# A minibinder for a Lentzea anti-sigma factor antagonist

The binder covered a patch of loops and helices on an anti-sigma factor antagonist from Lentzea. A phenylalanine and a leucine gave this surface a hydrophobic middle, with acidic residues on one side and arginines on the other. Nothing was tested at the bench: all structures and binding effects here were computed.

Target sequence, possibly one domain of the protein: MSAPLSSKPGDCVLRTHHHESVLVVNVSGEVDLATINPIANELIGLVTRRPHAVVVDLQTVTFLGSIGITLLLDAQEYAEQQGVPFATTAANRAVLRPLRLAGADRVLRPHATLPDAVSTVRAQIG

Starting binder, 87 residues: MSEEEKKKMEERVERVLKAMEKDKNVKLVVKEIGDGNVKVMVENKNKKAASELALYLQILLEDKGIPKPIEINSIEDLKKLVKELLK

This is the structural model for those sequences.
């Protein structure tokens, strides 16, 4: 009896911590159509609470699909509407390549390091 | 691309193509935008799946190069294209 071949969705985990009053949201794993719903709900919920500032840390993302790029763009726009300074950090090919291919790198402008992203959003806190 | 990366990409494509199968109408447009780069658009009633597939194809085409001409009008044609790109 052979088992059917199946595609299993990748895993993705959000973890949060504060660094100098900035909410850092670390995303790890694959961000795509299979994993997007809980990630989106949690990220948007975090911004809704109006933290002083948010950095989304993508340095441990192993794949970023187009739905994930859309989420990041929507989160940035939503944070702006809420008056929450927002930035992203990425230096890995798994994130930078899809952003470039989608043309989203010019809008998100991810920082190469977490300290740079934190410094940037801290400067925007009133 | 490693064999593990190829397997993961094949699995991602399979999930997206199954999601698109409810609408047999599919159109793939590949446009050269200079410097050896292409822009891929996929039209299908399932907009989210089509957008994912477009990104996956852009990744694959960048790695393998641009086959010409490309005209794809069915899910089966897309499956054949992906198998070729993952060789």

The binder's first helix faced the target's loops, including E30, D32 and F63. Its second ran from target L33 and the helix start at S66 and I67, past F63, to the helix carrying R97, R100 and L101. A script made each design by substituting residues in the parent, the best binder so far, against which it was then judged.

## Design 1: K48H/I59R/E62H

On the second helix, K48 touched target L33 and I67, I59 lay against target F63, R97 and L101, and E62 formed salt bridges with target R97 and R100. The calculation strongly disfavored the combination and could not place the binder reliably. Adding an arginine beside R97 while removing a neighboring acid plausibly created repulsion, though no substitution was isolated.

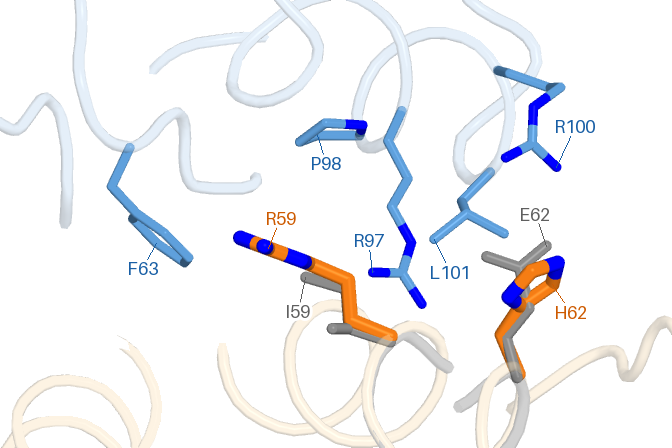
I59R and E62H in the parent's pose near target F63, R97, R100 and L101, with old side chains gray, new ones orange and target residues blue. Each close-up shows one of several predicted models, with close polar atoms joined by dashes; a bond that most other predictions lack is treated as absent in the text.

## Design 2: Y56L/E62H

Y56, midway along the second helix, rested on target F63, and E62 paired with the target's arginines. Computed binding fell sharply. L56 still reached F63, but H62 only grazed target L101, and the binder's K8, M9 and L55 lost contacts. A mostly neutral histidine probably could not replace the acid, and the smaller leucine may also have contributed.

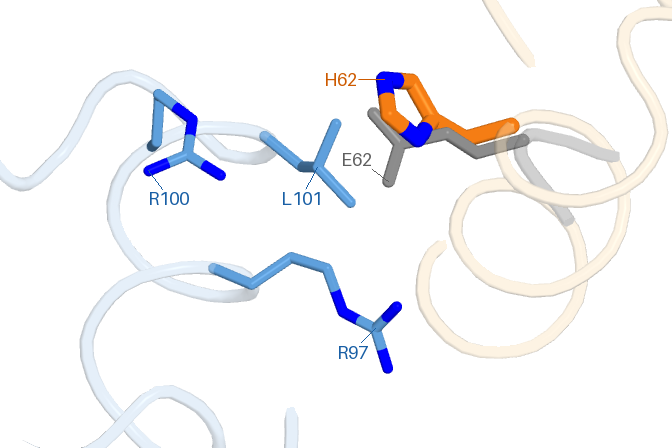
E62H beside target R97, R100 and L101.

## Design 3: L28A/M41K/I75M

L28 and M41, on the binder's strands, and I75, on its third helix, had no lasting contact with the target. The modelled interaction got stronger, and this design became the parent. The new residues also stayed clear of the target, while E52's backbone hydrogen bond to target S66 and D63's salt bridge to target R93 disappeared. The contacts did not explain the gain; an effect on the binder's own fold was possible.

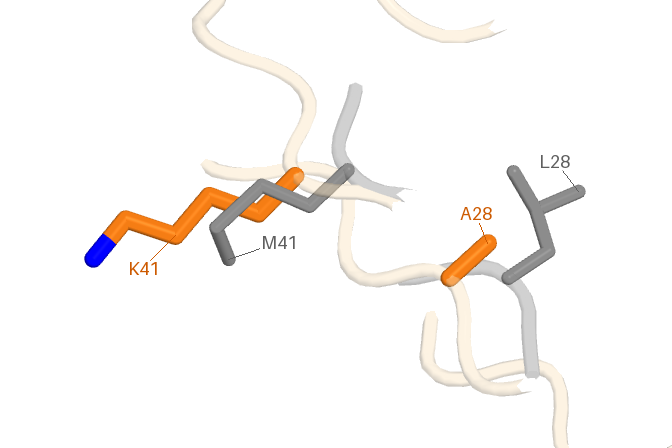
L28A and M41K, with no target residue close enough to draw.

## Design 4: Y56F

This substitution removed only the hydroxyl from the ring lying against target F63. It was predicted to weaken binding. F56 kept the contact and E52 gained a hydrogen bond to target L33's backbone, but binder I59 left F63 and binder K8 lost its salt bridge to target E30. The hydroxyl may have helped position the helices, although it had no identified target partner.

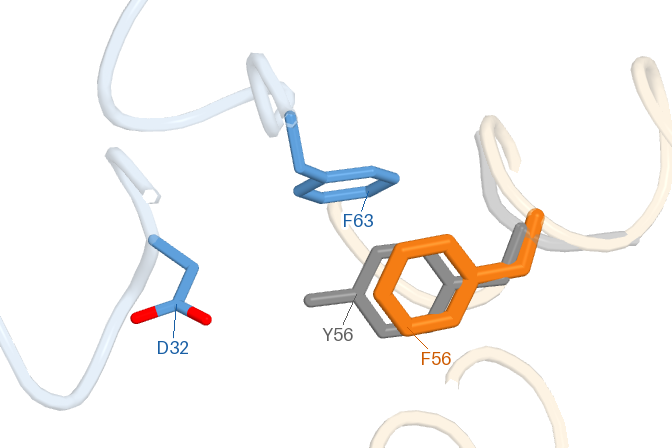
Y56F beside target D32 and F63.

## Design 5: L55M/E62S/D63S

L55 sat among target G65, S66, P98 and L101, while binder E62 and D63 engaged the target's arginines. The substitutions were predicted to be very harmful, and no trustworthy complex emerged. Short, neutral serines cannot form salt bridges, which may have been the main cost, but methionine could also have fitted the central hollow poorly.

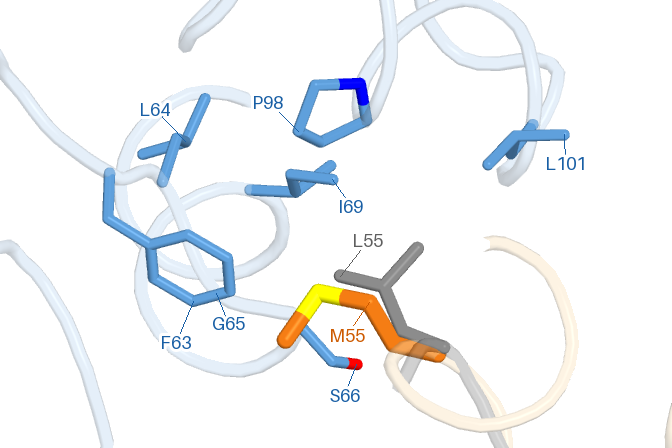
L55M in the parent's pose, among target G65, S66, P98 and L101.

## Design 6: I59Y

I59 lay between target F63, R97 and L101, its backbone hydrogen-bonded to R97. With tyrosine there, computed binding dropped steeply. Y59 kept all those contacts and added target P98, so the contacts alone did not explain the drop. A large ring may have crowded a space suited to a compact side chain: touching more need not mean fitting better.

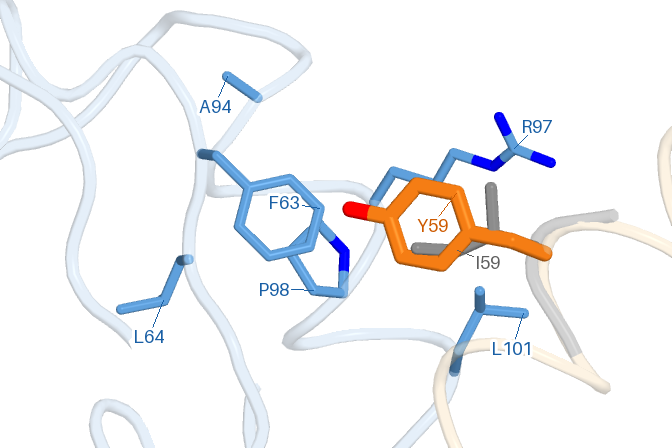
I59Y among target F63, R97, P98 and L101.

## Design 7: M9F/S51Y/L55S

M9, on the first helix, touched target F63. On the second, S51 hydrogen-bonded to target S66, and L55 filled the adjoining hollow. The design was heavily disfavored by the calculation, with no dependable binding arrangement. Serine at 55 probably left hydrophobic surface uncovered, while either new ring could have obstructed a close approach.

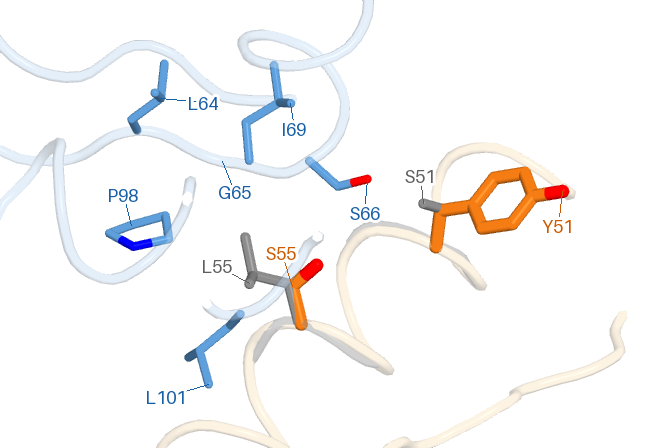
L55S and S51Y in the parent's pose, near target G65, S66, P98 and L101.

## Design 8: K8R/E62W

Both original residues made salt bridges, binder K8 with target E30 and binder E62 with target R97 and R100. The modelled interaction got weaker. R8 preserved its bridge and also touched target P9, whereas W62 settled against target L101, and binder I59 lost hold of R97. The lost charge pairing at 62 seemed the likelier cause, though the substitutions were not separated.

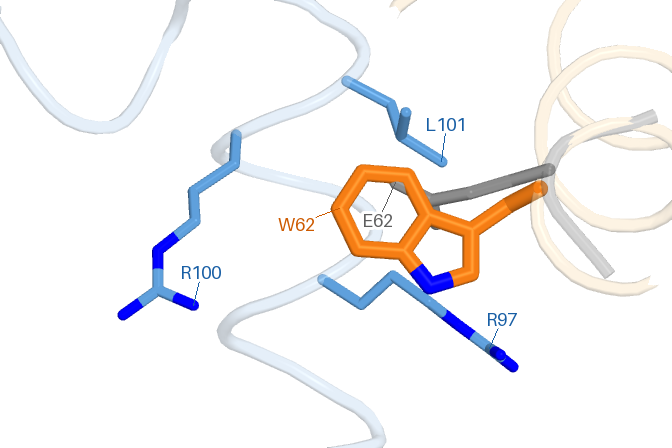
E62W beside target R97, R100 and L101.

## Design 9: R12N/K18L

On the first helix, R12 paired with target E30 and leaned on F63, while K18 made no regular target contact. This pair was predicted to weaken binding greatly. N12 kept only the F63 contact, L18 stayed out of the interface, and binder E52, L55 and Q58 lost contacts. Binder E11 now sat near target E30, suggesting that repulsion had replaced an attraction.

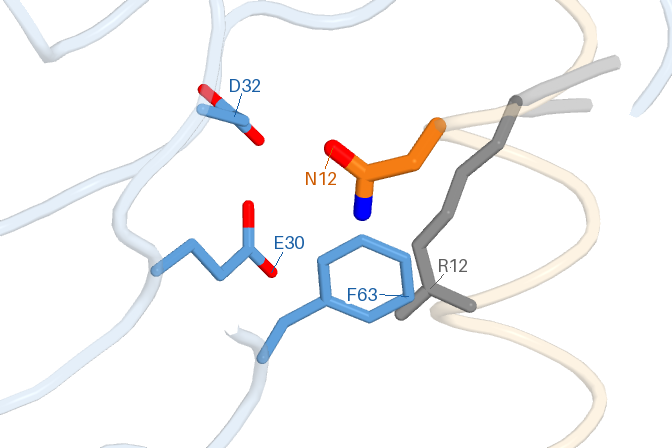
R12N beside target E30, D32 and F63.

## Design 10: S51W/E52D/E62L

S51 hydrogen-bonded to target S66. E52 nestled against target L33, G65, S66 and I67, bonding to the backbone of the last two, and E62 held the target's arginines. Computed binding went far down, and the binder's placement became uncertain. Aspartate may have been too short to reach the backbone, but tryptophan's bulk and the lost acid at 62 were equally plausible causes.

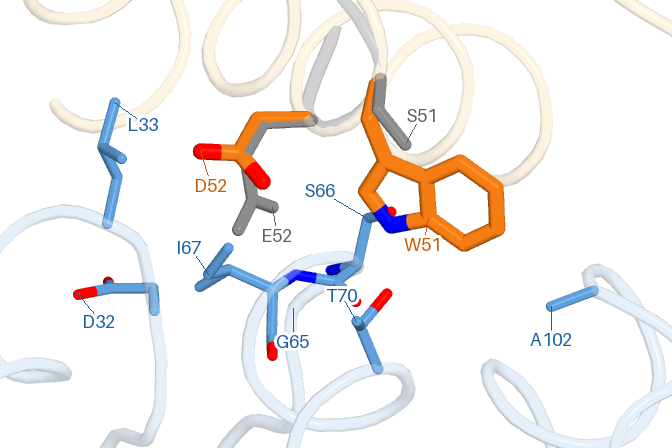
E52D and S51W in the parent's pose, near target L33, G65, S66 and I67.

## Design 11: R12Y/Q58Y/E62Y

Tyrosines replaced R12, the partner of target E30 and F63; Q58, which touched target L101 and hydrogen-bonded to its backbone; and E62, the partner of target R97 and R100. The calculation disfavored them by a wide margin and settled on no convincing complex. Removing charge pairs from both sides of the interface was a likely reason.

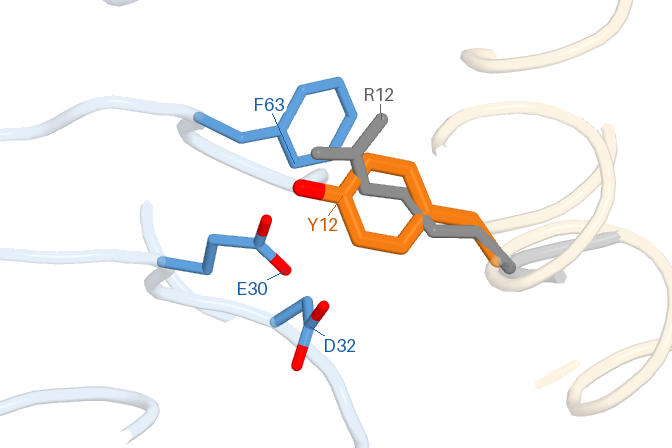
R12Y in the parent's pose, near target E30, D32 and F63.

## Design 12: E52R/L55F

E52 and L55, a helical turn apart, together covered target G65 and S66. Replacing them was predicted to be harmful. The binder moved to a different pose, with R52 hydrogen-bonding to target Q76 and touching E77 and V107, and F55 against target I69, T70, L73 and A102. The reversed charge and larger ring probably no longer suited the original site.

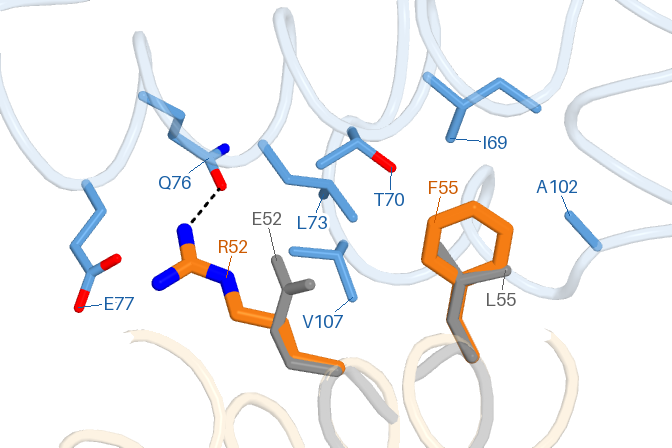
E52R and L55F near target I69, L73, Q76 and E77, with the parent laid onto this design's pose.

## Design 13: R12I

Here R12, which bridged to target E30 and touched F63, was changed alone. The modelled interaction became much weaker. I12 still touched F63 and binder R15 picked up a salt bridge to E30, but Q58 lost its bond to target L101 and I59 slipped off F63. Together with design 9, this suggested that position 12 needed its charge and reach, and that a neighboring arginine could not stand in.

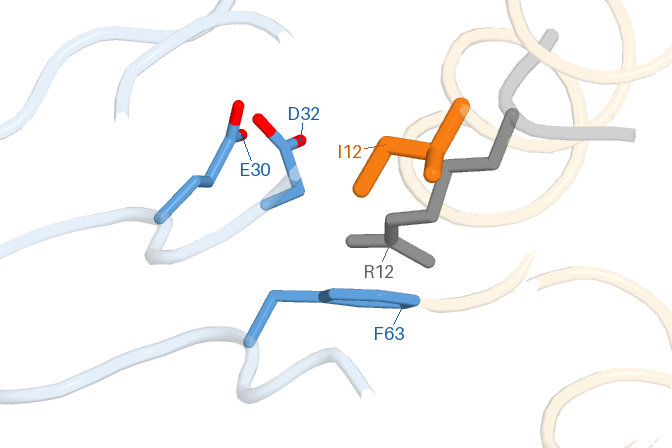
R12I beside target E30, D32 and F63.

## Design 14: A19E/I59W/E62H

A19, on the first helix, lay outside the interface; I59 contacted target F63, R97 and L101; and E62 paired with target R97 and R100. The predicted harm was severe, and the resulting pose could not be trusted. Crowding at 59 and lost charge at 62 would both fit earlier designs, leaving A19E's own effect unknown.

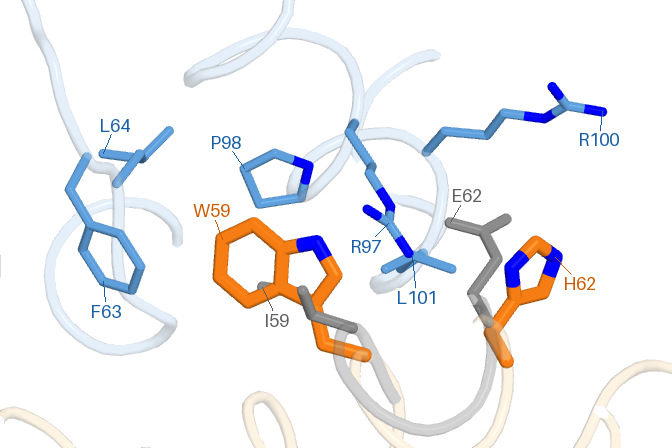
I59W and E62H near target F63, R97, R100 and L101.

## Design 15: R15Y/K48D

In the parent, R15 on the first helix formed a salt bridge with target D32, and K48 touched target I67. The pair was favored by the calculation and carried forward. Y15 lay against target P9, L33 and A34, while D48 still touched I67. Binder S51 and E52 gained backbone hydrogen bonds to target S66, and E52 traded its bond to I67's backbone for one to L33's.

The ring may have covered nonpolar surface worth more than an exposed salt bridge. Aspartate may also have suited the partial positive charge at the start of the target's helix. Neither substitution was tried alone.

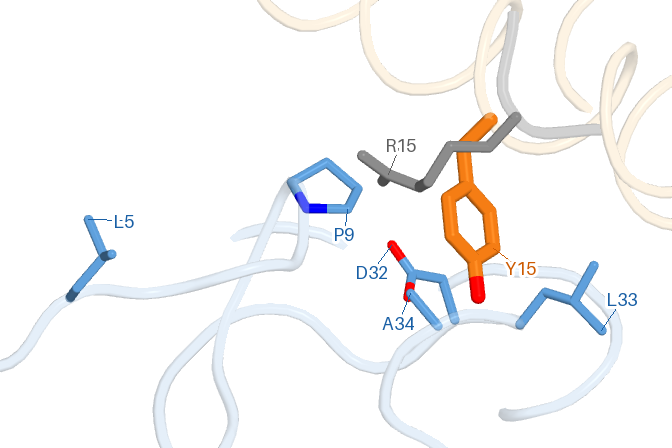
R15Y beside target P9, D32, L33 and A34.

## Design 16: P67V

Binder P67 sat in a loop after the second helix, without persistent target contacts. Valine there was predicted to strengthen binding, making this the new parent. V67 did not engage the target either, so contacts offered no explanation. Releasing proline's backbone constraint may have let the loop settle differently.

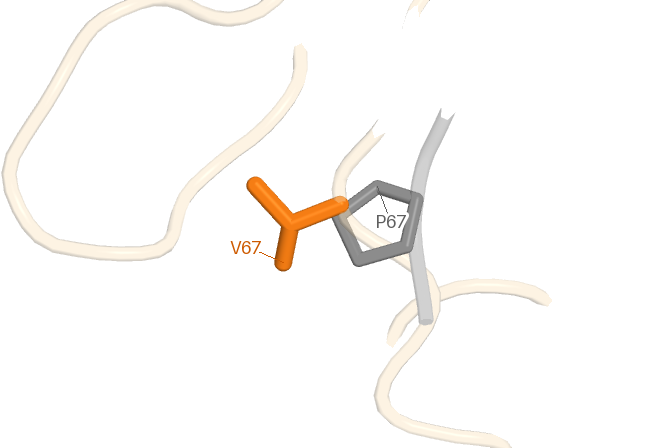
P67V, with no target residue close enough to draw.

## Design 17: E62L/P69K

E62 still paired with target R97 and R100, and P69 was a binder loop residue outside the interface. Computed binding went down. K69 made no lasting contact, and L62 merely brushed target R97 and L101. Binder Q58 lost its hydrogen bond to L101 and I59 its contacts with R97, suggesting that the acid had helped seat this end of the helix, although P69K may have contributed.

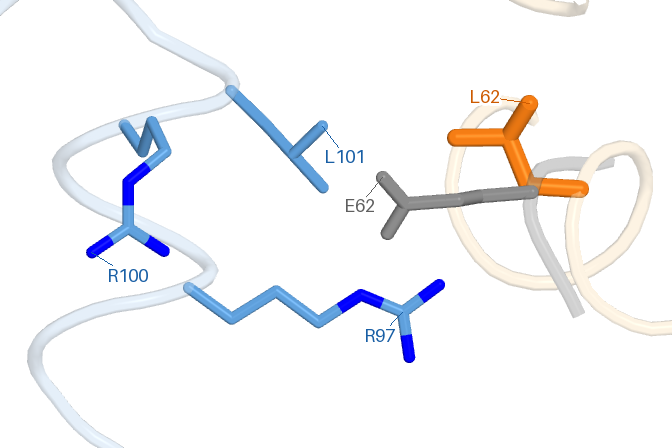
E62L beside target R97, R100 and L101.

## Design 18: E52M

E52 fitted against target L33, G65 and S66, hydrogen-bonding to the backbone of L33 and S66. This single substitution was predicted to weaken binding drastically, leaving no credible pose. Methionine has similar length but lacks the carboxylate, so the site probably required hydrogen-bond acceptors as well as shape.

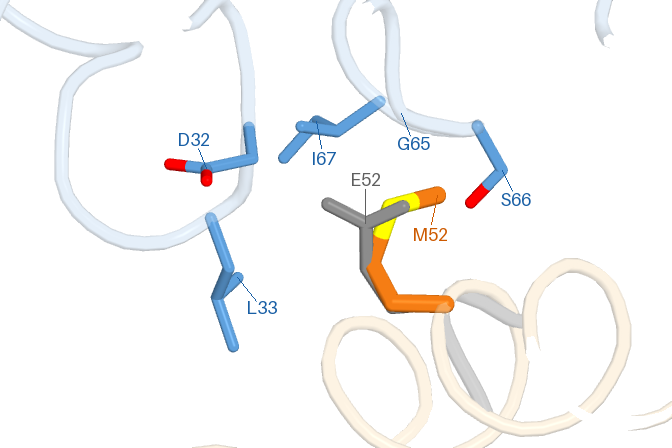
E52M in the parent's pose, near target L33, G65, S66 and I67.

## Design 19: E52K/D63Y

E52 held the target backbone at L33 and S66, and binder D63 paired with target R97. The modelled interaction weakened greatly, and the binder found no well-defined position. Lysine's amino group cannot accept hydrogen bonds from backbone amides, a likely problem given design 18, and tyrosine also removed an acid facing R97.

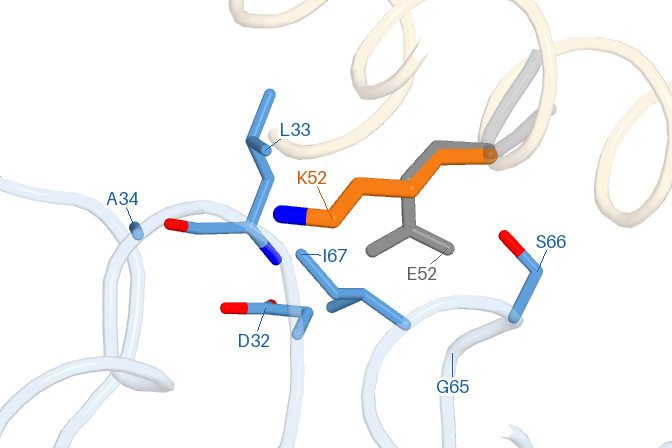
E52K in the parent's pose, near target D32, L33, G65 and S66.

## The resulting binder

Design 16 was the best overall, combining L28A/M41K/I75M, R15Y/K48D and P67V. The calculation favored it strongly over the start and predicted its interface with confidence.

Its sequence: MSEEEKKKMEERVEYVLKAMEKDKNVKAVVKEIGDGNVKVKVENKNKDAASELALYLQILLEDKGIVKPIEINSMEDLKKLVKELLK

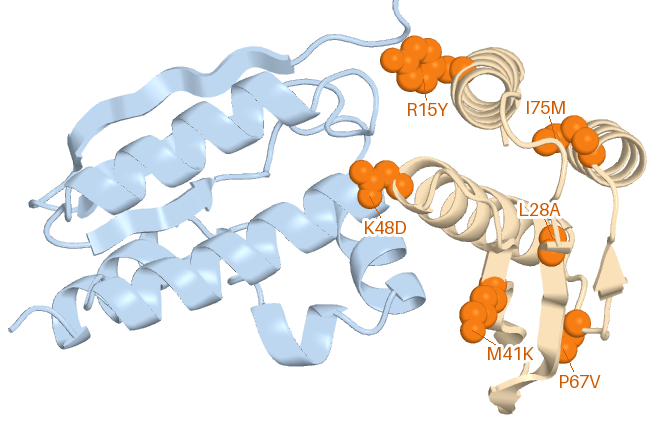
The whole final complex, target pale blue and binder pale orange, with side chains that differ from the start shown as orange spheres.

## What this target wants from a binder

The predictions favored glutamate at binder position 52, bonding to the target backbone around L33 and S66, with a small serine beside it at 51. In the hydrophobic middle they favored L55 against target P98 and L101, and I59 and Y56 against target F63, which binder M9 also covered. Single substitutions supported the choices at 52, 56 and 59; positions 9, 51 and 55 changed only in combination.

At the edges, the calculation preferred complementary charges: R12, accompanied by K8, facing target E30, and E62 and D63 facing the target's arginines. Every design lacking E62 was disfavored, though each carried other substitutions. Binder Q58 added a hydrogen bond to target L101's backbone. Tyrosine at 15, over target P9, L33 and A34, was favored together with aspartate at 48, and changes outside the interface could also raise computed binding.

The changes to avoid, by these predictions, were replacing E52, putting bulky side chains at 51 or 59, dropping the hydroxyl at 56, and removing the charge at 12 or 62.